Side chains at the interface of a minibinder and dynein light chain

The surface that this binder covered on the dynein light chain of Tilletia was a stretch of beta strands flanked by a helix. The strands offered backbone hydrogen bonds and several nonpolar and aromatic side chains, while the helix presented charged residues interspersed with alanines.

The target sequence was: MSATNDSLLGSGPQPSGASTSSASTAGVAGLGAGSAGAPPPQPQQQQSAVIKNVDMTEEMQKSVIEIAAAALNQFSVEKDVAAHVKRTLDTQFGPTWHAVVGKNYGSYVTHETRHFIYFYIGPMAFLLWRA

The starting minibinder, 64 residues long, was: SITVIIRYRGIVVEIIIEEPGAYMYVVLDDNVYVRIELDENGILTVEVEKEDPDEVVETIVIEN

Modelled complex:
């Protein structure tokens, strides 16, 4: 429990909502034997994508998310991120892709699309679809 | 909340904004963008940006 939160390893960490932690046994509860282990398990990792809605193969999902993450590393302005992602998808998967990139919105495309994904990387939401 | 509906060449995009401070770009085509912002004062800006002045802008409908 821990600790792993804190202290020990759990049986299978999962992304969001997973937890981790711990049915430890060495130390008995409360007894810690007084050892002063500085426990610095660091729970922070790079941001990962959180998928909200999708209609595309898992293989394509992975590629699209990687493209979006790379764009965020290359550009700081949402317009440039959106343009880069759209153009990259057109090149790799064929035209015609459309993109919404921004913050603090909820939405999705509802009409006549056969390939779409809506996901977040950190605070940035991506709604991407091919028409 | 505010709903912005954009129709462009048979494509329909519905964007729902529930909080101030929203900001996004919609790329409809290589040369056609829509910028949407709801600022902290509650002012909604919807602006169509075209790099080609001959491009025809289609319909944008805003519903509350």
């Amino acid at each position: 429990m821990s600790a792993t939160n804190d202290s020990l390893l759990g049986s299978g960490p999962q992304p969001s909502g997973a937890s981790t932690s711990s049915a430890s046994t060495a130390g008995v509860a409360g007894l810690g034997a007084g050892s002063a282990g500085a426990p610095p398990p660091q729970p922070q990792q790079q941001q990962s994508a959180v998928i909200k809605n999708v209609d595309m193969t898992e293989e394509m999902q992975k590629s699209v998310i990687e493209i979006a993450a790379a764009a965020l590393n290359q550009f700081s302005v949402e317009k440039d991120v959106a343009a880069h992602v759209k153009r990259t998808l057109d090149t790799q998967f064929g035209p015609t892709w459309h993109a919404v990139v921004g913050k603090n919105y909820g939405s999705y495309v509802t009409h006549e699309t056969r390939h779409f994904i809506y996901f977040y990387i950190g605070p940035m939401a991506f709604l991407l679809w091919r028409a | 909340s505010i709903t912005v509906i954009i129709r462009y060449r048979g494509i329909v995009v519905e964007i729902i904004i529930e909080e101030p401070g929203a900001y996004m770009y919609v790329v409809l085509d290589d040369n056609v963008y829509v910028r949407i912002e709801l600022d902290e004062n509650g002012i909604l800006t919807v602006e169509v940006e075209k790099e080609d002045p001959d491009e025809v802008v289609e319909t944008i409908v805003i519903e509350n």

All structures and effects described here came from computational prediction, and none was measured.

In the starting model, the binder's third strand paired with the target backbone at A99, V101 and K103, and its second strand paired at G106 and Y108. Side chains along a strand point in alternating directions, so binder M24 and V26 faced target V100, while binder Y25 and V27 faced the helix. Each candidate was made from, and compared with, the best design up to that point, called the current lead.

When introduced into the starting binder, D30P had no appreciable effect on predicted binding. The loop aspartate had formed a salt bridge with target K86 but also sat near the like charge of target D90. Proline made no lasting contact, and binder L28 settled against target H98 and W129. An attraction and a repulsion may have been removed together. The edit was not kept.

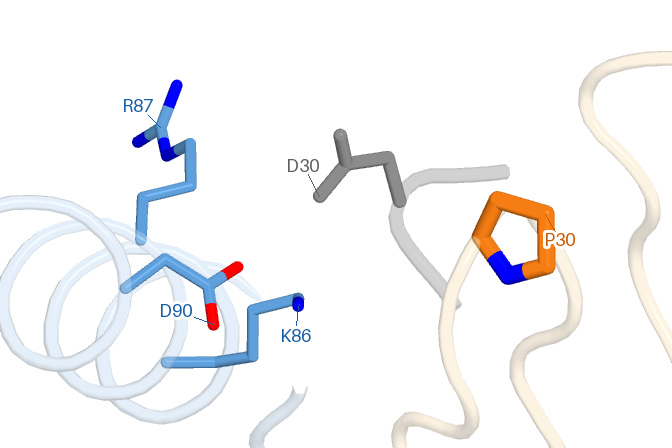
D30P is shown near target K86, R87 and D90, with the old side chain gray, the new one orange and the target's residues blue. The close-ups each come from a single predicted structure, whose polar contacts are dashed; some don't hold up in repeat predictions, and the text doesn't count them.

It would seem that Y25V with L28H left predicted affinity far lower. In the third strand, Y25 had lain against target E78 and K79, and the backbone of L28 had bonded to target H98. This candidate could not be placed reliably on the target, so its contacts were unknown. Valine may have been too short to reach the helix. The starting design remained the current lead.

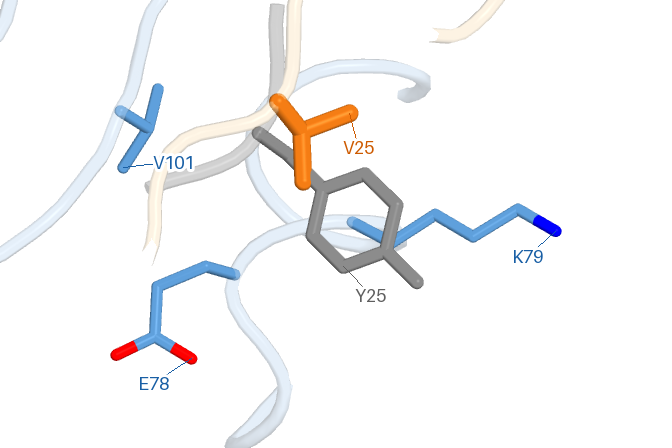
Y25V is shown with target E78, K79 and V101.

With Y25W and L28H, modelled engagement with the target intensified. Tryptophan preserved the packing against target E78 and K79 and the backbone bond to V101, while histidine hydrogen-bonded to target H98. Binder D30 lost both its charge interactions. This candidate differed from the previous one only at position 25, which suggested that a broad ring covered the hydrocarbon stems of glutamate and lysine better than valine did. Both edits entered the current lead.

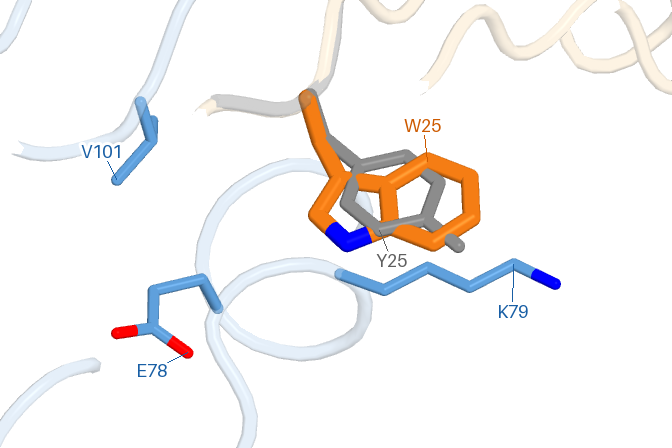
Y25W is shown with target E78, K79 and V101.

The pair V12M and V27H seemed to hurt predicted binding badly. In the second strand, V12 had rested on target H111, whereas methionine only grazed Y108, V109 and T110. At binder position 27, histidine kept the backbone bond to target A99 and the contact with K86, but met A83 in place of A82. A polar ring may have fitted poorly against the helix, though either edit could have been responsible. Neither was kept.

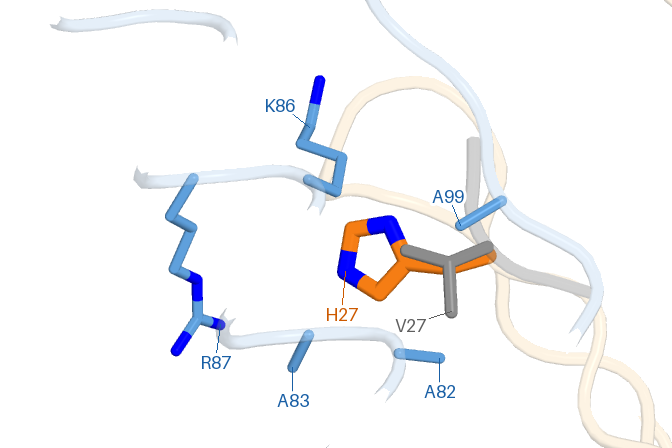
V27H is shown with target A82, A83, K86, R87 and A99, the old binder laid onto the new pose.

Introduced together, H28L and N31G improved predicted binding. The restored leucine again bonded to target H98 through its backbone, and loop position 31 had no persistent target contact before or after. Elsewhere, binder D29 gained a salt bridge with target K86 and binder V13 regained target V109, although some other second-strand packing was lost. Glycine may have eased the turn beside D29, but its share could not be separated from leucine's. The current lead now carried Y25W and N31G.

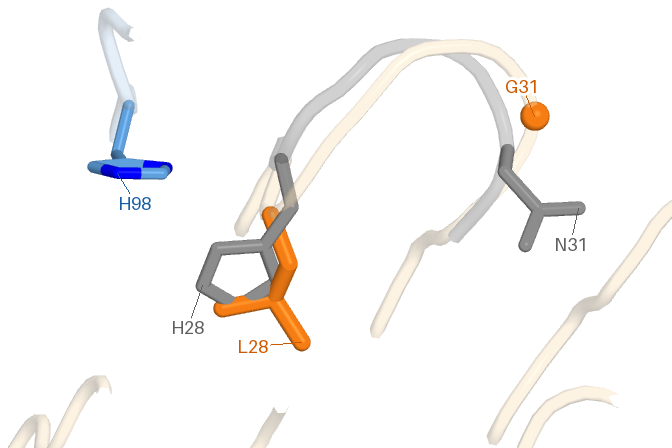
H28L and N31G are shown with target H98, the old binder laid onto the new pose.

M24Y appeared to leave computed affinity much lower. The third-strand methionine had packed against target V100 and Y105. Tyrosine reached G102 as well, but the binder's second strand lost its backbone bond to target Y108 and its packing on V109 and V100. A rigid ring probably crowded a space that flexible methionine could fit, displacing the neighbouring strand. The edit was dropped.

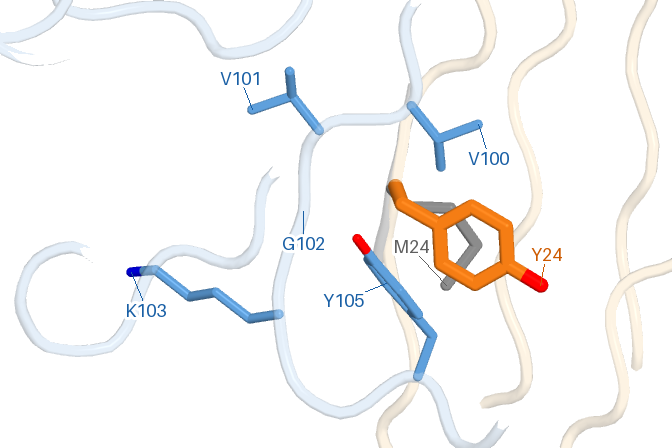
M24Y is shown with target V100, G102 and Y105.

For the candidate carrying I11F and L28F, predicted engagement faded sharply. Position 11, in the second strand, moved from target H98 to A131, while F28 kept its backbone bond to H98 and also leaned on that residue. The salt bridge from binder D29 to target K86 disappeared. Two added rings may have been too bulky for this corner, although neither was tested alone. The current lead stood.

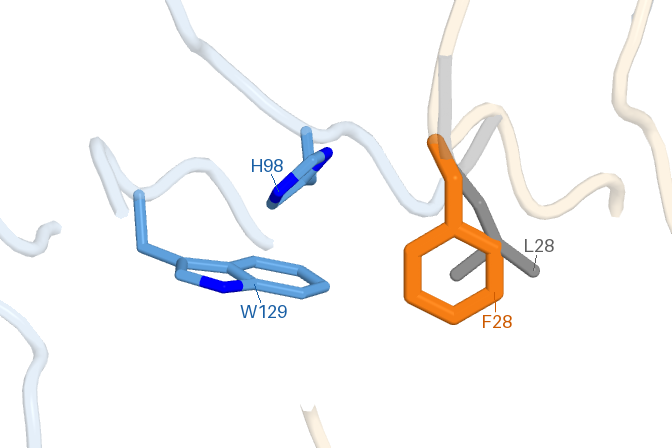
L28F is shown with target H98 and W129, the old binder laid onto the new pose.

I15E seemed binding-neutral in the prediction. Like the isoleucine, this second-strand glutamate lay against target V100, and it added a hydrogen bond to S107. The new bond may have only repaid the cost of drawing a charged group away from water. Isoleucine was retained.

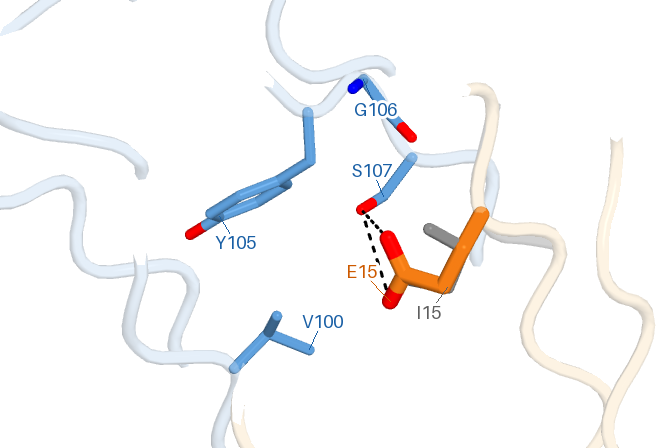
I15E is shown with target V100, Y105, G106 and S107.

When introduced on its own, L28T severely impaired predicted binding. Threonine made the same backbone bond to target H98 as leucine, so the contacts did not explain the result. Possibly the shorter, more polar side chain gave less support to the end of the third strand. Leucine stayed.

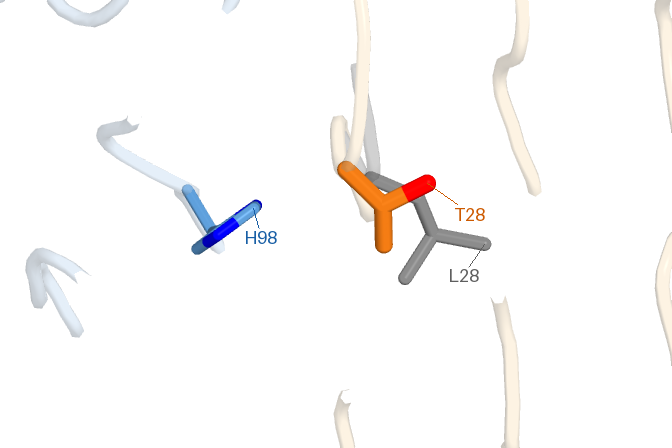
L28T is shown with target H98.

It would seem that E19I with M24W left modelled affinity far lower. Loop position 19 went from no stable contact to brushing target N104. Tryptophan met target V100 and Y105 as methionine had, but the second strand shifted: binder E14 paired with target V109 instead of Y108, and binder I15 left target V100. The resemblance to M24Y pointed to crowding at position 24, without excluding a contribution from E19I. Both edits were discarded.

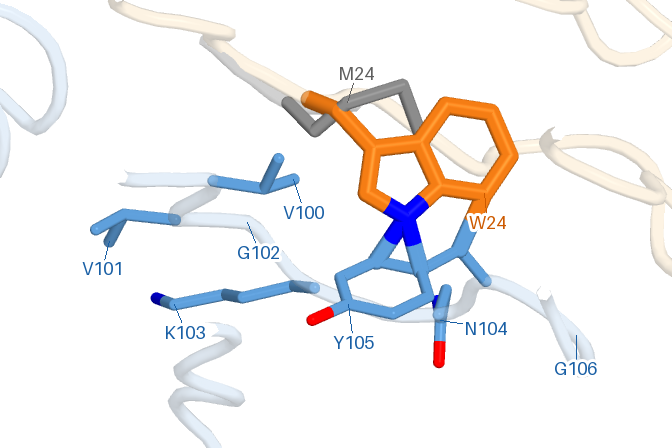
M24W is shown with the target segment from V100 to G106.

The Y23N and V27W candidate's computed engagement fell steeply. Both third-strand positions kept their backbone bonds, to target K103 and A99 respectively. Tryptophan, like histidine before it, touched target A83 and K86 rather than A82 and K86, and the second strand's pairing slipped from target Y108 to V109. A large side chain at position 27 may have wedged the binder out of place, though losing the tyrosine could also have mattered. The current lead was unchanged.

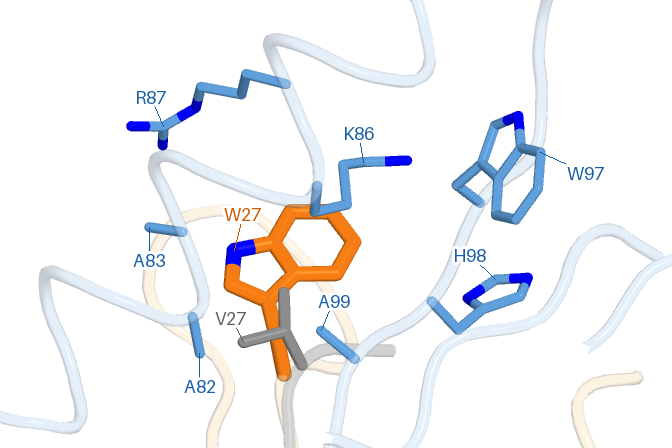
V27W is shown with target A82, A83, K86 and A99.

V12L with G31S looked neutral for predicted binding. Leucine, like valine in the current lead, only skimmed target Y108, V109 and T110, and serine found no regular partner on the target. Nearby, binder L28 exchanged its backbone bond to target H98 for packing on H98 and W129. The edited positions seemed peripheral enough to tolerate modest changes, and neither edit was adopted.

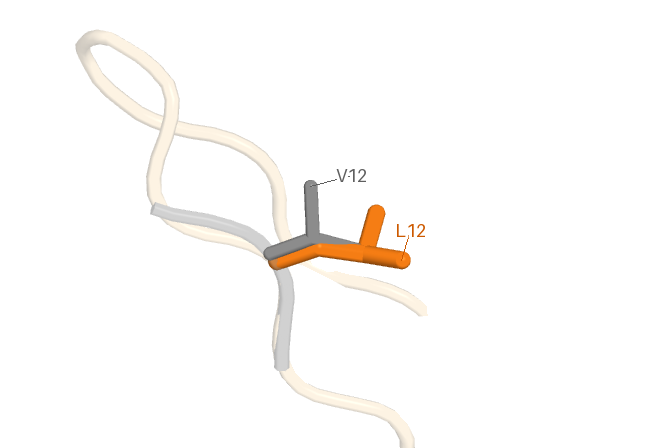
V12L is shown with no target residue close enough to be drawn.

Placed in the current lead, E14I had essentially no effect on predicted binding. Isoleucine preserved both the backbone pairing and the packing with target Y108, and added a backbone hydrogen bond to S107. Since such different side chains fared alike, this second-strand position probably contributed mainly through its backbone. Glutamate was retained.

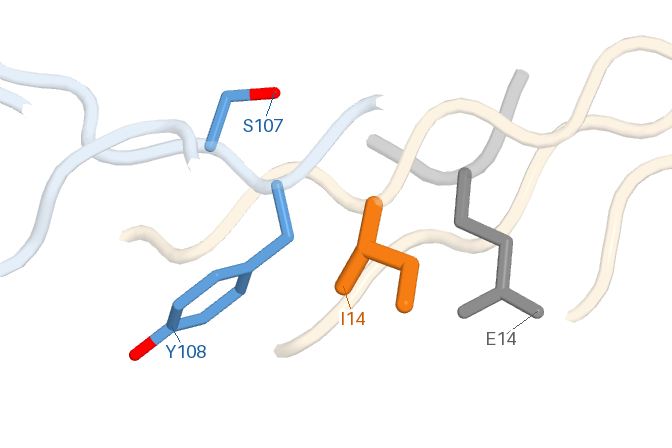
E14I is shown with target S107 and Y108.

E18S appeared to leave expected affinity about where it was. Neither glutamate nor serine held a consistent target contact from this loop, so removing the charge presumably changed little at the interface. The edit was not carried forward.

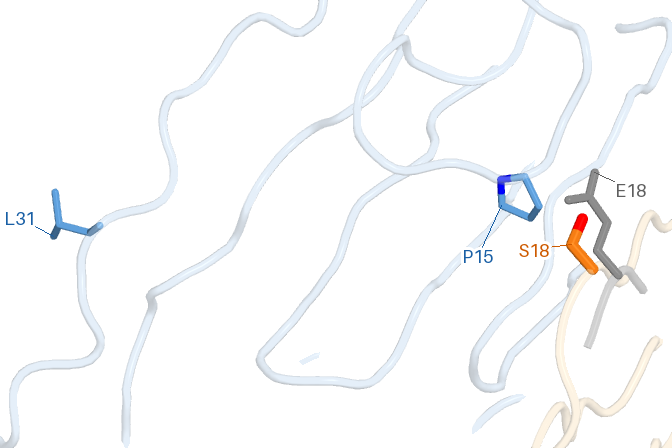
E18S is shown with target P15 and L31.

The I11L candidate's predicted engagement grew stronger. Isoleucine had packed against target H98, and leucine reached both H98 and W129. Binder E14 also gained a backbone bond to target S107, and binder V27 gained packing on target A99. Leucine has the same size as isoleucine but branches one carbon farther from the backbone, which plausibly brought its tip against both rings. I11L joined the current lead.

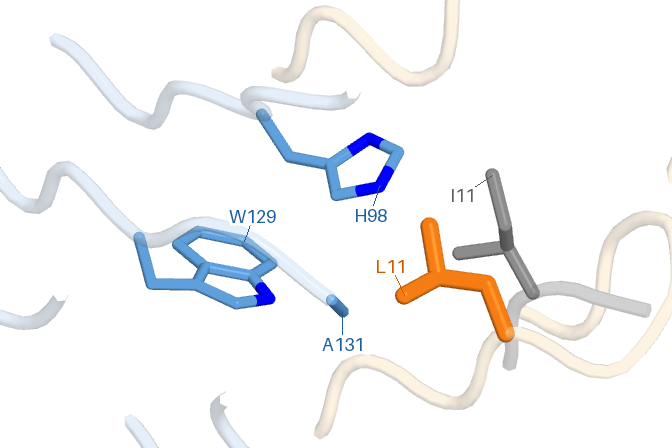
I11L is shown with target H98, W129 and A131.

V26W with V27A seemed to hurt modelled binding greatly. Tryptophan kept valine's contact with target V100, reached W129 and hydrogen-bonded to H98, while alanine kept the backbone bond to target A99 but lost the packing there. Binder L11 came away from target H98, and binder I15 from target V100. The large ring may have gained its contacts at its neighbours' expense, and alanine may have underfilled its site. Neither edit was kept.

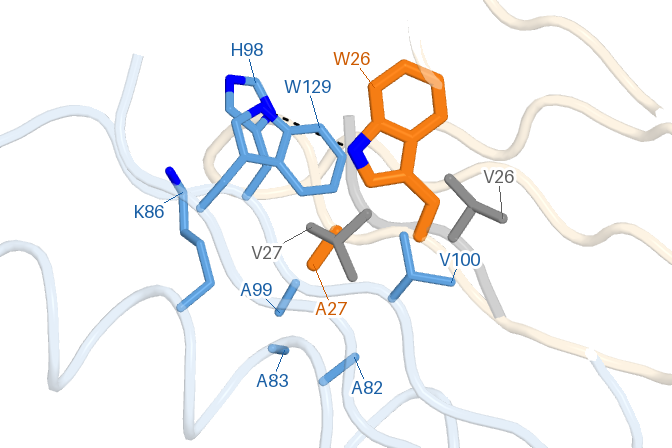
V26W and V27A are shown with target A82, K86, H98, A99, V100 and W129.

Introduced together, L11D and E18D strongly impaired predicted binding. Aspartate at position 11 gave up leucine's packing on target H98 and W129, retaining only faint contact with H98 and A131. Loop position 18 merely traded a glancing contact with target S11 for one with S107. Binder E14 also lost its hold on target S107 and Y108. Given the tolerance of E18S, a short, charged side chain beside the target's rings was the likelier cause, though it was not isolated. Both edits were set aside.

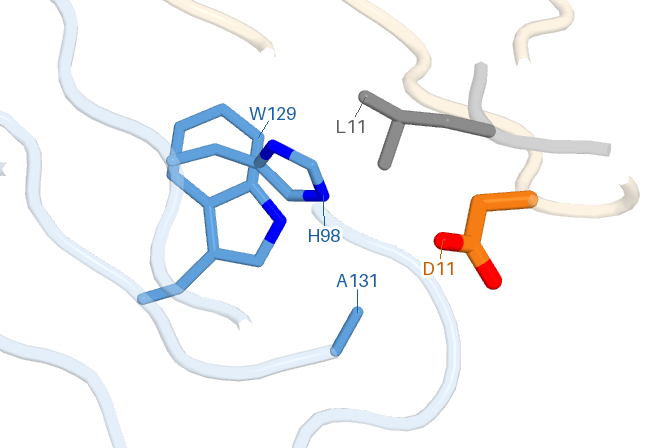
L11D is shown with target H98, W129 and A131.

The best design overall carried I11L, Y25W and N31G. It was predicted to bind far better than the start, and its interface was modelled with confidence.

Its sequence was: SITVIIRYRGLVVEIIIEEPGAYMWVVLDDGVYVRIELDENGILTVEVEKEDPDEVVETIVIEN

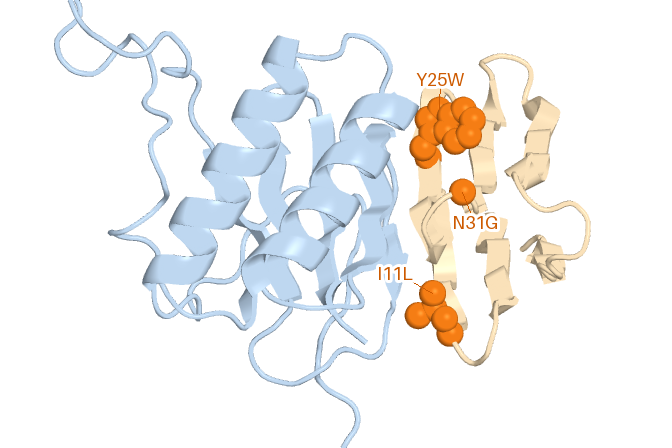
The whole final complex is shown with the target pale blue, the binder pale orange and the side chains that differ from the start as orange spheres.

Taken together, the predictions favored a binder that paired its third strand with target A99, V101 and K103 and its second with target G106 and Y108. Toward the helix, they favored a large aromatic at binder position 25, against target E78 and K79, and a compact valine at position 27, against target A82 and K86. Binder D29 and E49 supplied acidic partners for target K86 and K79. Toward the target's strands, they favored flexible methionine at binder position 24, valine at 26, and leucines at 11 and 28 near target H98 and W129. Binder positions 14, 15, 18 and 30 tolerated the single edits tried.

The predictions disfavored aromatic rings at position 24 and threonine at 28. On the less certain evidence of paired edits, they also argued against valine at 25, aspartate at 11, phenylalanines at 11 and 28, tryptophan at 26, and either a ring or alanine at 27. Added bulk in these closely packed sites often came with a loosened second strand, so the side chains favored were those that filled their own space while leaving the backbone pairing intact.